Designing a minibinder for a discoidin domain

The chemical problem at this site is to cover exposed tyrosine and tryptophan rings while satisfying the polar side chains and backbone around them, mostly in loops. The target is a discoidin domain-containing protein from Streptomycetaceae, possibly just one domain of it.

Target sequence: MAQGRPATASGTSQTYGPGNAVDGDANSYWESTNNAFPQWIQVDLGCSRSLSKAVLKLPPATAWAARTQTLTVQGSTDGTTFTTLVNSAGYTFDPATGNTATINLPATPTRYLRLNVTGNTGWPAAQLSEFQVFGA

Starting binder, 86 residues: DMERILRSLGAKPRKNEFGVDYLYVEGVPKSEVIRAIKENNLKVKLAGALEKPDHIQYQVRVGDYYLYAILDKKKERFKIEAFKAQ

The two are predicted to dock like this:
Amino acid sequence: MAQGRPATASGTSQTYGPGNAVDGDANSYWESTNNAFPQWIQVDLGCSRSLSKAVLKLPPATAWAARTQTLTVQGSTDGTTFTTLVNSAGYTFDPATGNTATINLPATPTRYLRLNVTGNTGWPAAQLSEFQVFGA
Amino acid sequence: DMERILRSLGAKPRKNEFGVDYLYVEGVPKSEVIRAIKENNLKVKLAGALEKPDHIQYQVRVGDYYLYAILDKKKERFKIEAFKAQ
Repeated sequence: MAQGRPATASGTSQTYGPGNAVDGDANSYWESTNNAFPQWIQVDLGCSRSLSKAVLKLPPATAWAARTQTLTVQGSTDGTTFTTLVNSAGYTFDPATGNTATINLPATPTRYLRLNVTGNTGWPAAQLSEFQVFGA
Repeated sequence: DMERILRSLGAKPRKNEFGVDYLYVEGVPKSEVIRAIKENNLKVKLAGALEKPDHIQYQVRVGDYYLYAILDKKKERFKIEAFKAQ
């Protein structure tokens, strides 16, 4: 649901913009501004939809050693008022399992899906190579 | 100590759009980076890498710094952005 959709973010490191999380290439990635948590990324799904899960990825190569990103999942129907869909939790990305984390989502109608990242044990920025979103 | 080493490679202070301080240098010969690592017995820990056709970005931890070290493959020169660990 998110691939090819408009993505925006609170900040970007160099040329690693939020579009890299929705381009379908696990070897391109968004990275937020260094040492500036919290940082967010969001996707506009085009219309309000019932969701079931998000799948988050980092590049699968072993150079991307295991790390945990702490984040809250937020949703909006209008793009300005966001509510929490999933409370803050740590999600581990481990190259041994494909650097993939899955987040179950409530069926709350959502158009704008936001990840608000508050920490990363592996690097002082939010990092995301794929932001996949699935319907209910 | 890491700040002195980075400044000896030509790094200068910068501030990003969120007011975060970092050290920046470009055009550093690969051989000079290798020499600085050896001469100062630096322990470099790889935290990520992304290879593109004309450059390789390394993400590394060295002492109390996090570095983006971007190698131009043709010129064999680095651009380095270094952020002090919080």

All structures here are computed, and each change in binding reflects a model's assessment of the interface, not a measurement. Each step mutates the binder and is compared with the working design, the best so far.

1. Q: Would ordering F18E with Q59M give a better predicted binder? A: No, an equivalent one. In a binder loop, Glu18 keeps the target's Thr33 but loses phenylalanine's contacts with Gly11 and Ala36. On strand 4, Met59 trades hydrogen bonds to the target's Tyr29, Glu31 and Gln127 for packing against Tyr29 and Trp64, while retaining Trp123. New packing may offset the losses. Neither mutation is kept.

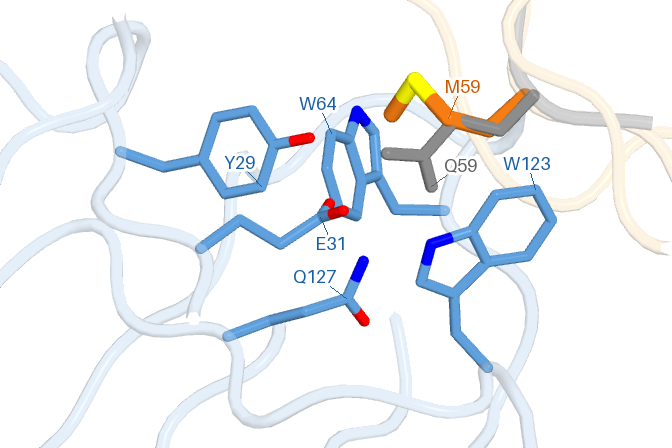
Q59M beside the target's Tyr29, Glu31, Trp64, Trp123 and Gln127, with the old side chain gray, the new one orange and target residues blue. In every panel, a dashed line is a polar contact in that particular model; the text counts only contacts that most of the models share.

2. Q: Is it true that Q57I with K84Y would leave predicted binding unaffected? A: Yes, essentially unaffected. Ile57, on strand 4, still rests against the target's Tyr16 but cannot make glutamine's hydrogen bonds to Tyr16 and Tyr29. Binder position 84 bonds to the target's Asn35 through its backbone, which tyrosine does too. The starting design stays.

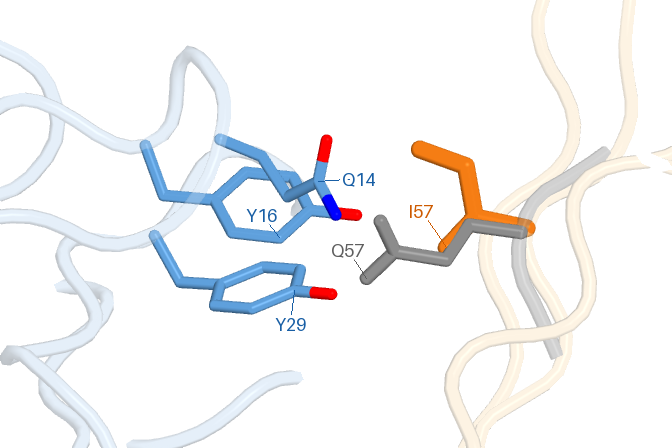
Q57I with the target's Gln14, Tyr16 and Tyr29.

3. Q: How would L67M change the modelled interaction? A: It likely wouldn't change it. Either side chain at this strand 5 position only grazes the target's Trp123, so there seems little to gain or lose. The mutation is dropped.

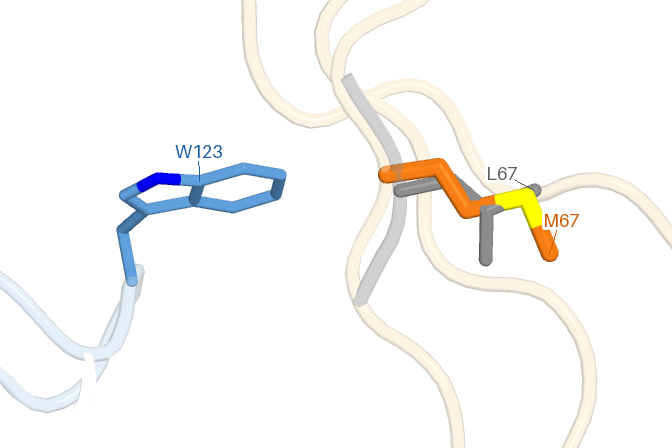
L67M near the target's Trp123.

4. Q: Would Q57R make a better predicted binder? A: Yes, a better one. Arg57 keeps the hydrogen bond to the target's Tyr29 and the packing against Tyr16. It exchanges the Tyr16 hydrogen bond for one to Gln14 and adds a salt bridge with Glu31. That charge pairing, unavailable to glutamine or isoleucine, probably outweighs losses elsewhere, including the bond from binder Gln59 to the target's Gln127. Q57R enters the working design.

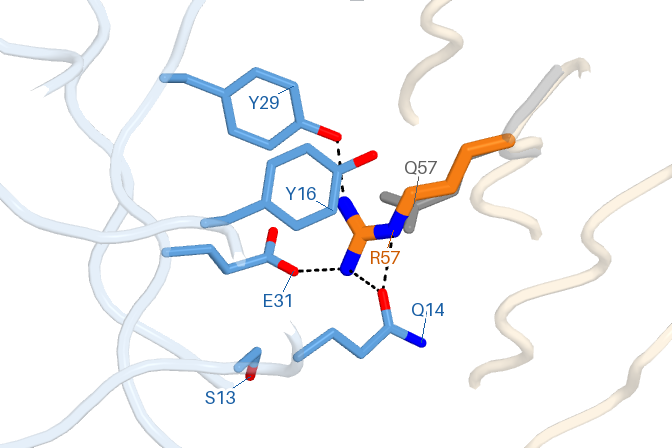
Q57R among the target's Ser13, Gln14, Tyr16, Tyr29 and Glu31.

5. Q: Would L50F leave computed binding unaffected? A: Yes, essentially. Leu50, on strand 3, lies against the target's Tyr16 and Tyr29, and phenylalanine also reaches Asn27 and Ser28. A nonpolar ring may gain little from touching these polar residues. Leucine stays.

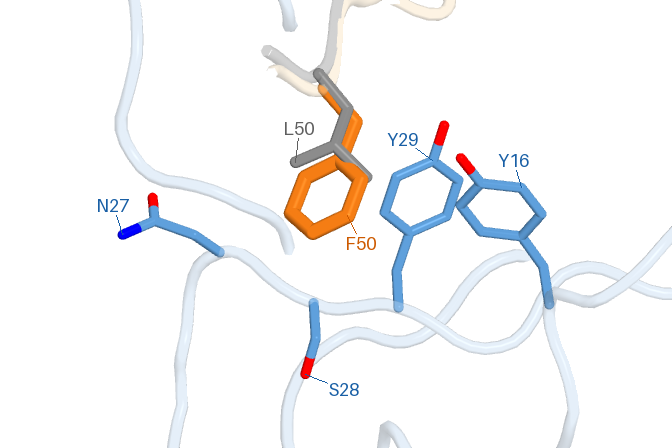
L50F with the target's Tyr16, Asn27, Ser28 and Tyr29.

6. Q: How would Y66F alter the predicted interaction? A: Probably not at all. On strand 5, phenylalanine covers the target's Trp123 and Pro124 as tyrosine does, suggesting that the hydroxyl contributes little. Tyrosine is retained.

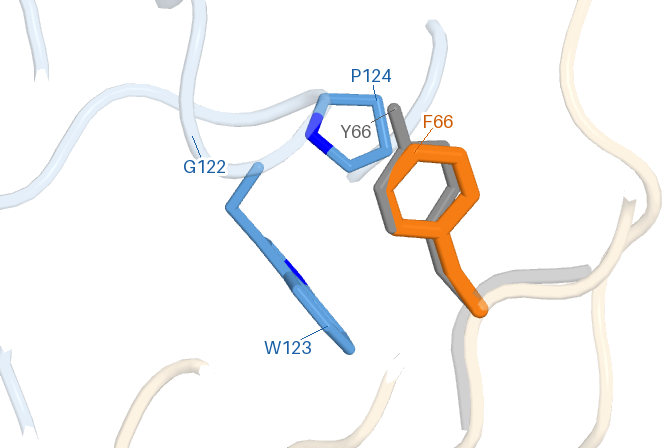
Y66F against the target's Gly122, Trp123 and Pro124.

7. Q: Would ordering Y66M give a better predicted binder? A: No, a worse one. Met66 still touches the target's Trp123 and Pro124, so its partners alone do not explain the drop. A flat, rigid ring probably fits against tryptophan and proline better than a flexible chain does. The mutation is discarded.

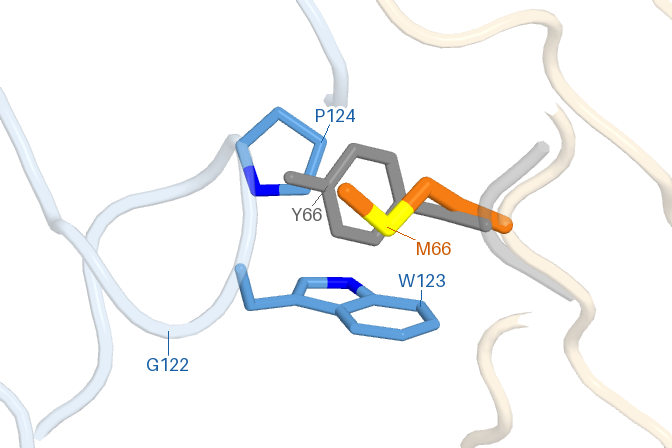
Y66M against the target's Gly122, Trp123 and Pro124.

8. Q: Is it true that L46F would leave binding unaffected? A: No, predicted binding would drop. Leu46, on strand 3, sits against the target's Ala63, whereas phenylalanine only brushes it. The larger ring apparently cannot settle where the branched side chain does. Leucine remains.

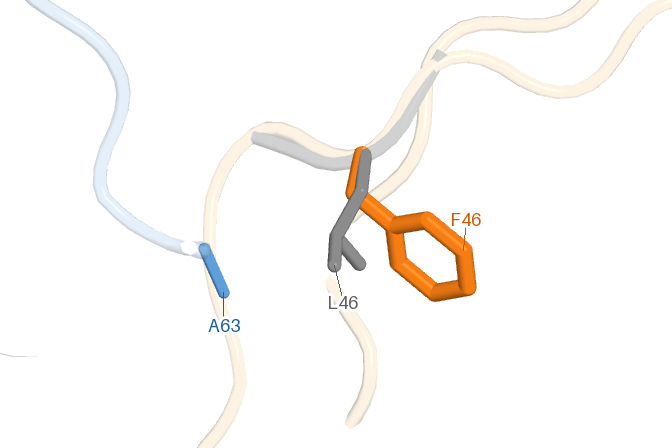
L46F beside the target's Ala63.

9. Q: How would A49V with L67G change the modelled interaction? A: They likely wouldn't change it. Val49, on strand 3, preserves the backbone hydrogen bond to the target's Trp64 and adds packing against Ala63. Binder Gly67, like leucine, scarcely meets the target's Trp123. A few contacts appear elsewhere, to no net benefit, and neither mutation is kept.

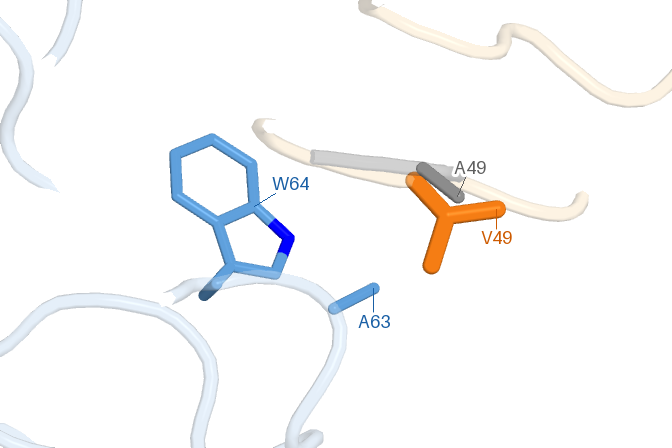
A49V with the target's Ala63 and Trp64.

10. Q: Would A47P with L67V give a better predicted binder? A: No, a far worse one. Binder Ala47, on strand 3, makes a backbone hydrogen bond to the target's Arg67 and touches Trp123, while binder Leu67 is peripheral. The mutant cannot be placed reliably on the target, so its contacts are unknown. Proline is the likelier cause, since it lacks a backbone NH and distorts strands, but valine's effect is not isolated. Both are rejected.

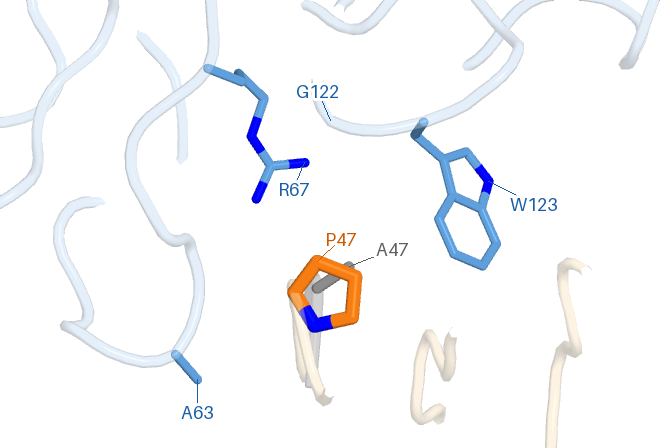
A47P with the target's Ala63, Arg67, Gly122 and Trp123.

11. Q: Would S8Q leave predicted binding unaffected? A: Yes, essentially. Neither serine nor glutamine at this position in the binder's first helix makes lasting contact with the target. Serine stays.

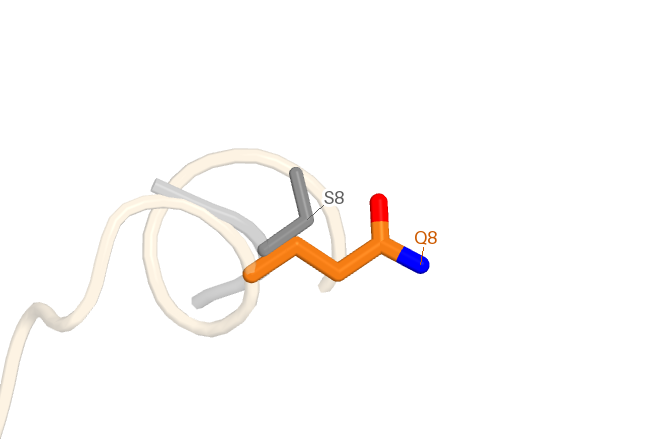
S8Q, with no target residue near enough to be drawn.

12. Q: How would L50Q change the computed interaction? A: It would strengthen it. Gln50 keeps leucine's packing against the target's Tyr16 and Tyr29, and its amide adds hydrogen bonds to Tyr16 and the backbone of Asn27. Leucine and phenylalanine side chains can make neither bond, which probably explains the gain. L50Q joins the working design.

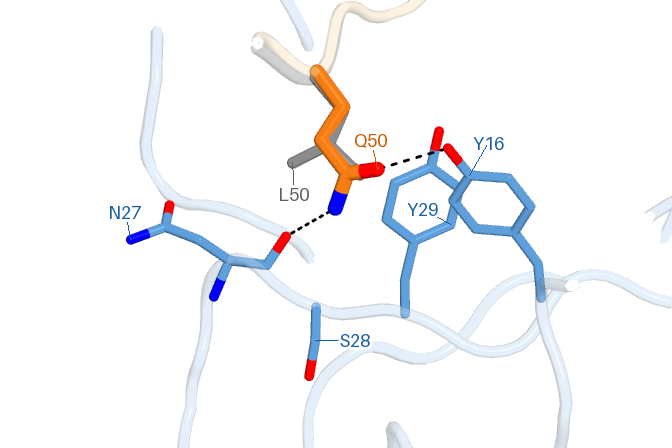
L50Q with the target's Tyr16, Asn27, Ser28 and Tyr29.

13. Q: Would ordering F83M give a better predicted binder? A: No, an equivalent one. On strand 6, methionine keeps phenylalanine's contact with the target's Asn34 and also reaches Trp123. Either hydrophobic side chain seems adequate, and phenylalanine stays.

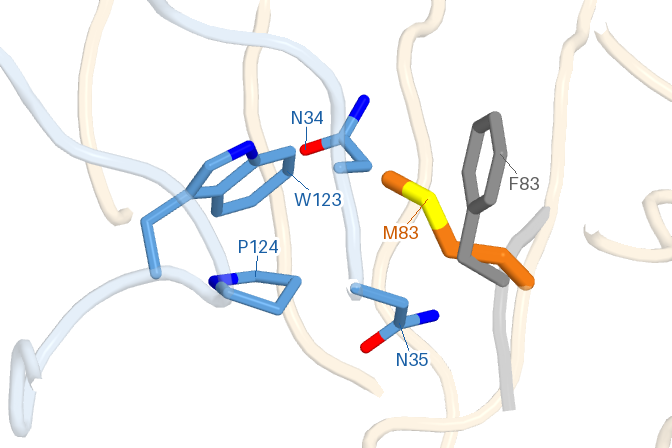
F83M with the target's Asn34, Asn35, Trp123 and Pro124.

14. Q: Is it true that A47T with K74D would leave binding unaffected? A: No, predicted binding would rise. Thr47 retains the backbone hydrogen bond to the target's Arg67 but loses alanine's packing against Trp123. Binder position 74, in a loop, has no stable target contact before or after. The contacts do not explain the gain. Threonine's preference for strands might help, but neither mutation is tested alone. Both enter the working design.

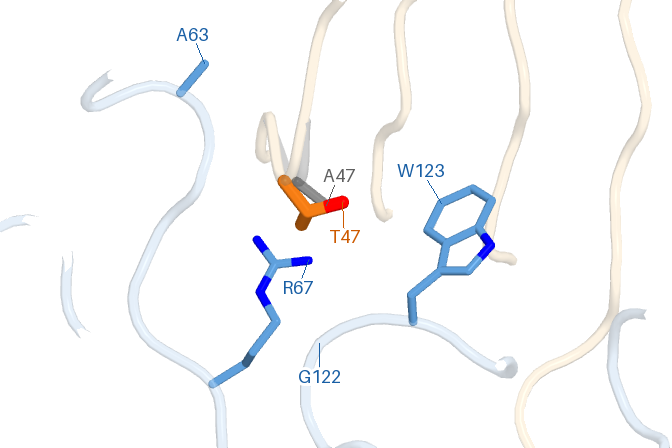
A47T with the target's Ala63, Arg67, Gly122 and Trp123.

15. Q: How would Q50E with I70L change the modelled interaction? A: They would weaken it. Glu50 keeps its contacts with the target's Tyr16 and Tyr29 but loses the bond to the Asn27 backbone, plausibly because a carboxylate cannot donate a hydrogen bond. On strand 5, Leu70 loses isoleucine's faint touch on the target's Gln14, and binder Phe18 also leaves the target's Ala36. Either mutation could contribute, and both are dropped.

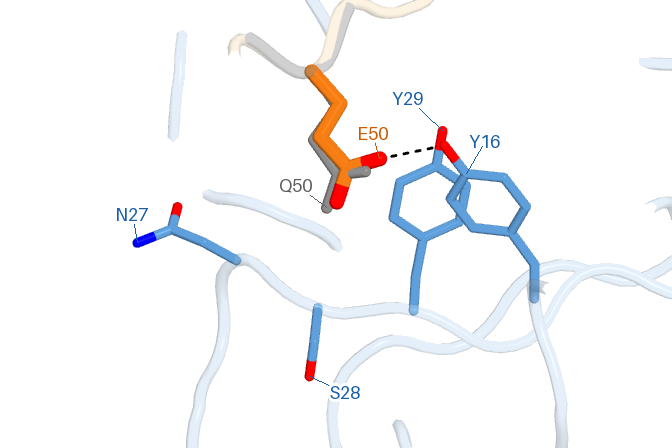
Q50E with the target's Tyr16, Asn27, Ser28 and Tyr29.

16. Q: Would E17M with Y66E give a better predicted binder? A: No, a far worse one. Glu17, in a binder loop, hydrogen-bonds to the target's Thr33, and binder Tyr66 covers the target's Gly122, Trp123 and Pro124. No trustworthy arrangement emerges for the mutant complex. Putting a charge in place of the ring probably hurts, given that even methionine falls short there, but losing the Thr33 bond may also matter. Neither mutation is kept.

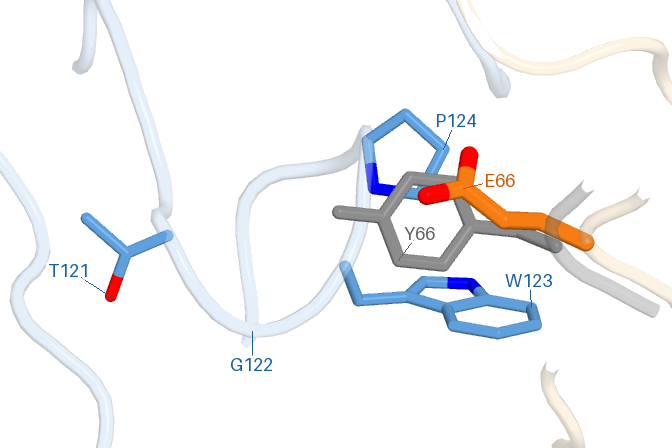
Y66E with the target's Thr121, Gly122, Trp123 and Pro124.

The best design overall comes from step 14 and carries A47T, L50Q, Q57R and K74D. It is predicted to bind far better than the starting design, with a confidently modelled interface.

Final sequence: DMERILRSLGAKPRKNEFGVDYLYVEGVPKSEVIRAIKENNLKVKLTGAQEKPDHIRYQVRVGDYYLYAILDKDKERFKIEAFKAQ

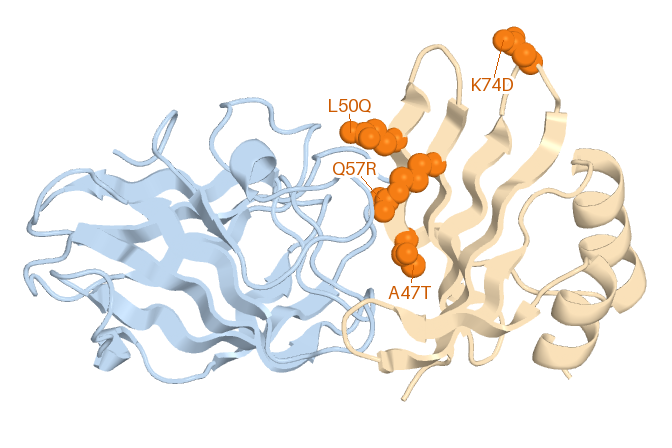
The final complex, with the target pale blue, the binder pale orange and side chains that differ from the start as orange spheres.

For this target, the predictions favor a binder strand whose backbone at positions 47 to 49 bonds to the target's Arg67, Ala63 and Trp64, with leucine at 46 and threonine at 47, the latter tested only alongside K74D. They favor arginine at binder position 57 to pair with the target's Glu31, glutamine at 50 to bond with the target's Tyr16 and Asn27 backbone, and an aromatic ring at 66 over the target's Trp123 and Pro124. Binder Tyr68, never varied, also bonds to the target's Ser13, Glu31, Asn34 and Trp123.

Extra nonpolar contact at binder positions 49, 50 and 83 brings no predicted gain. The predictions disfavor phenylalanine at 46 and methionine at 66 and, less certainly because each comes with a second mutation, proline at 47 and glutamate at 50 or 66.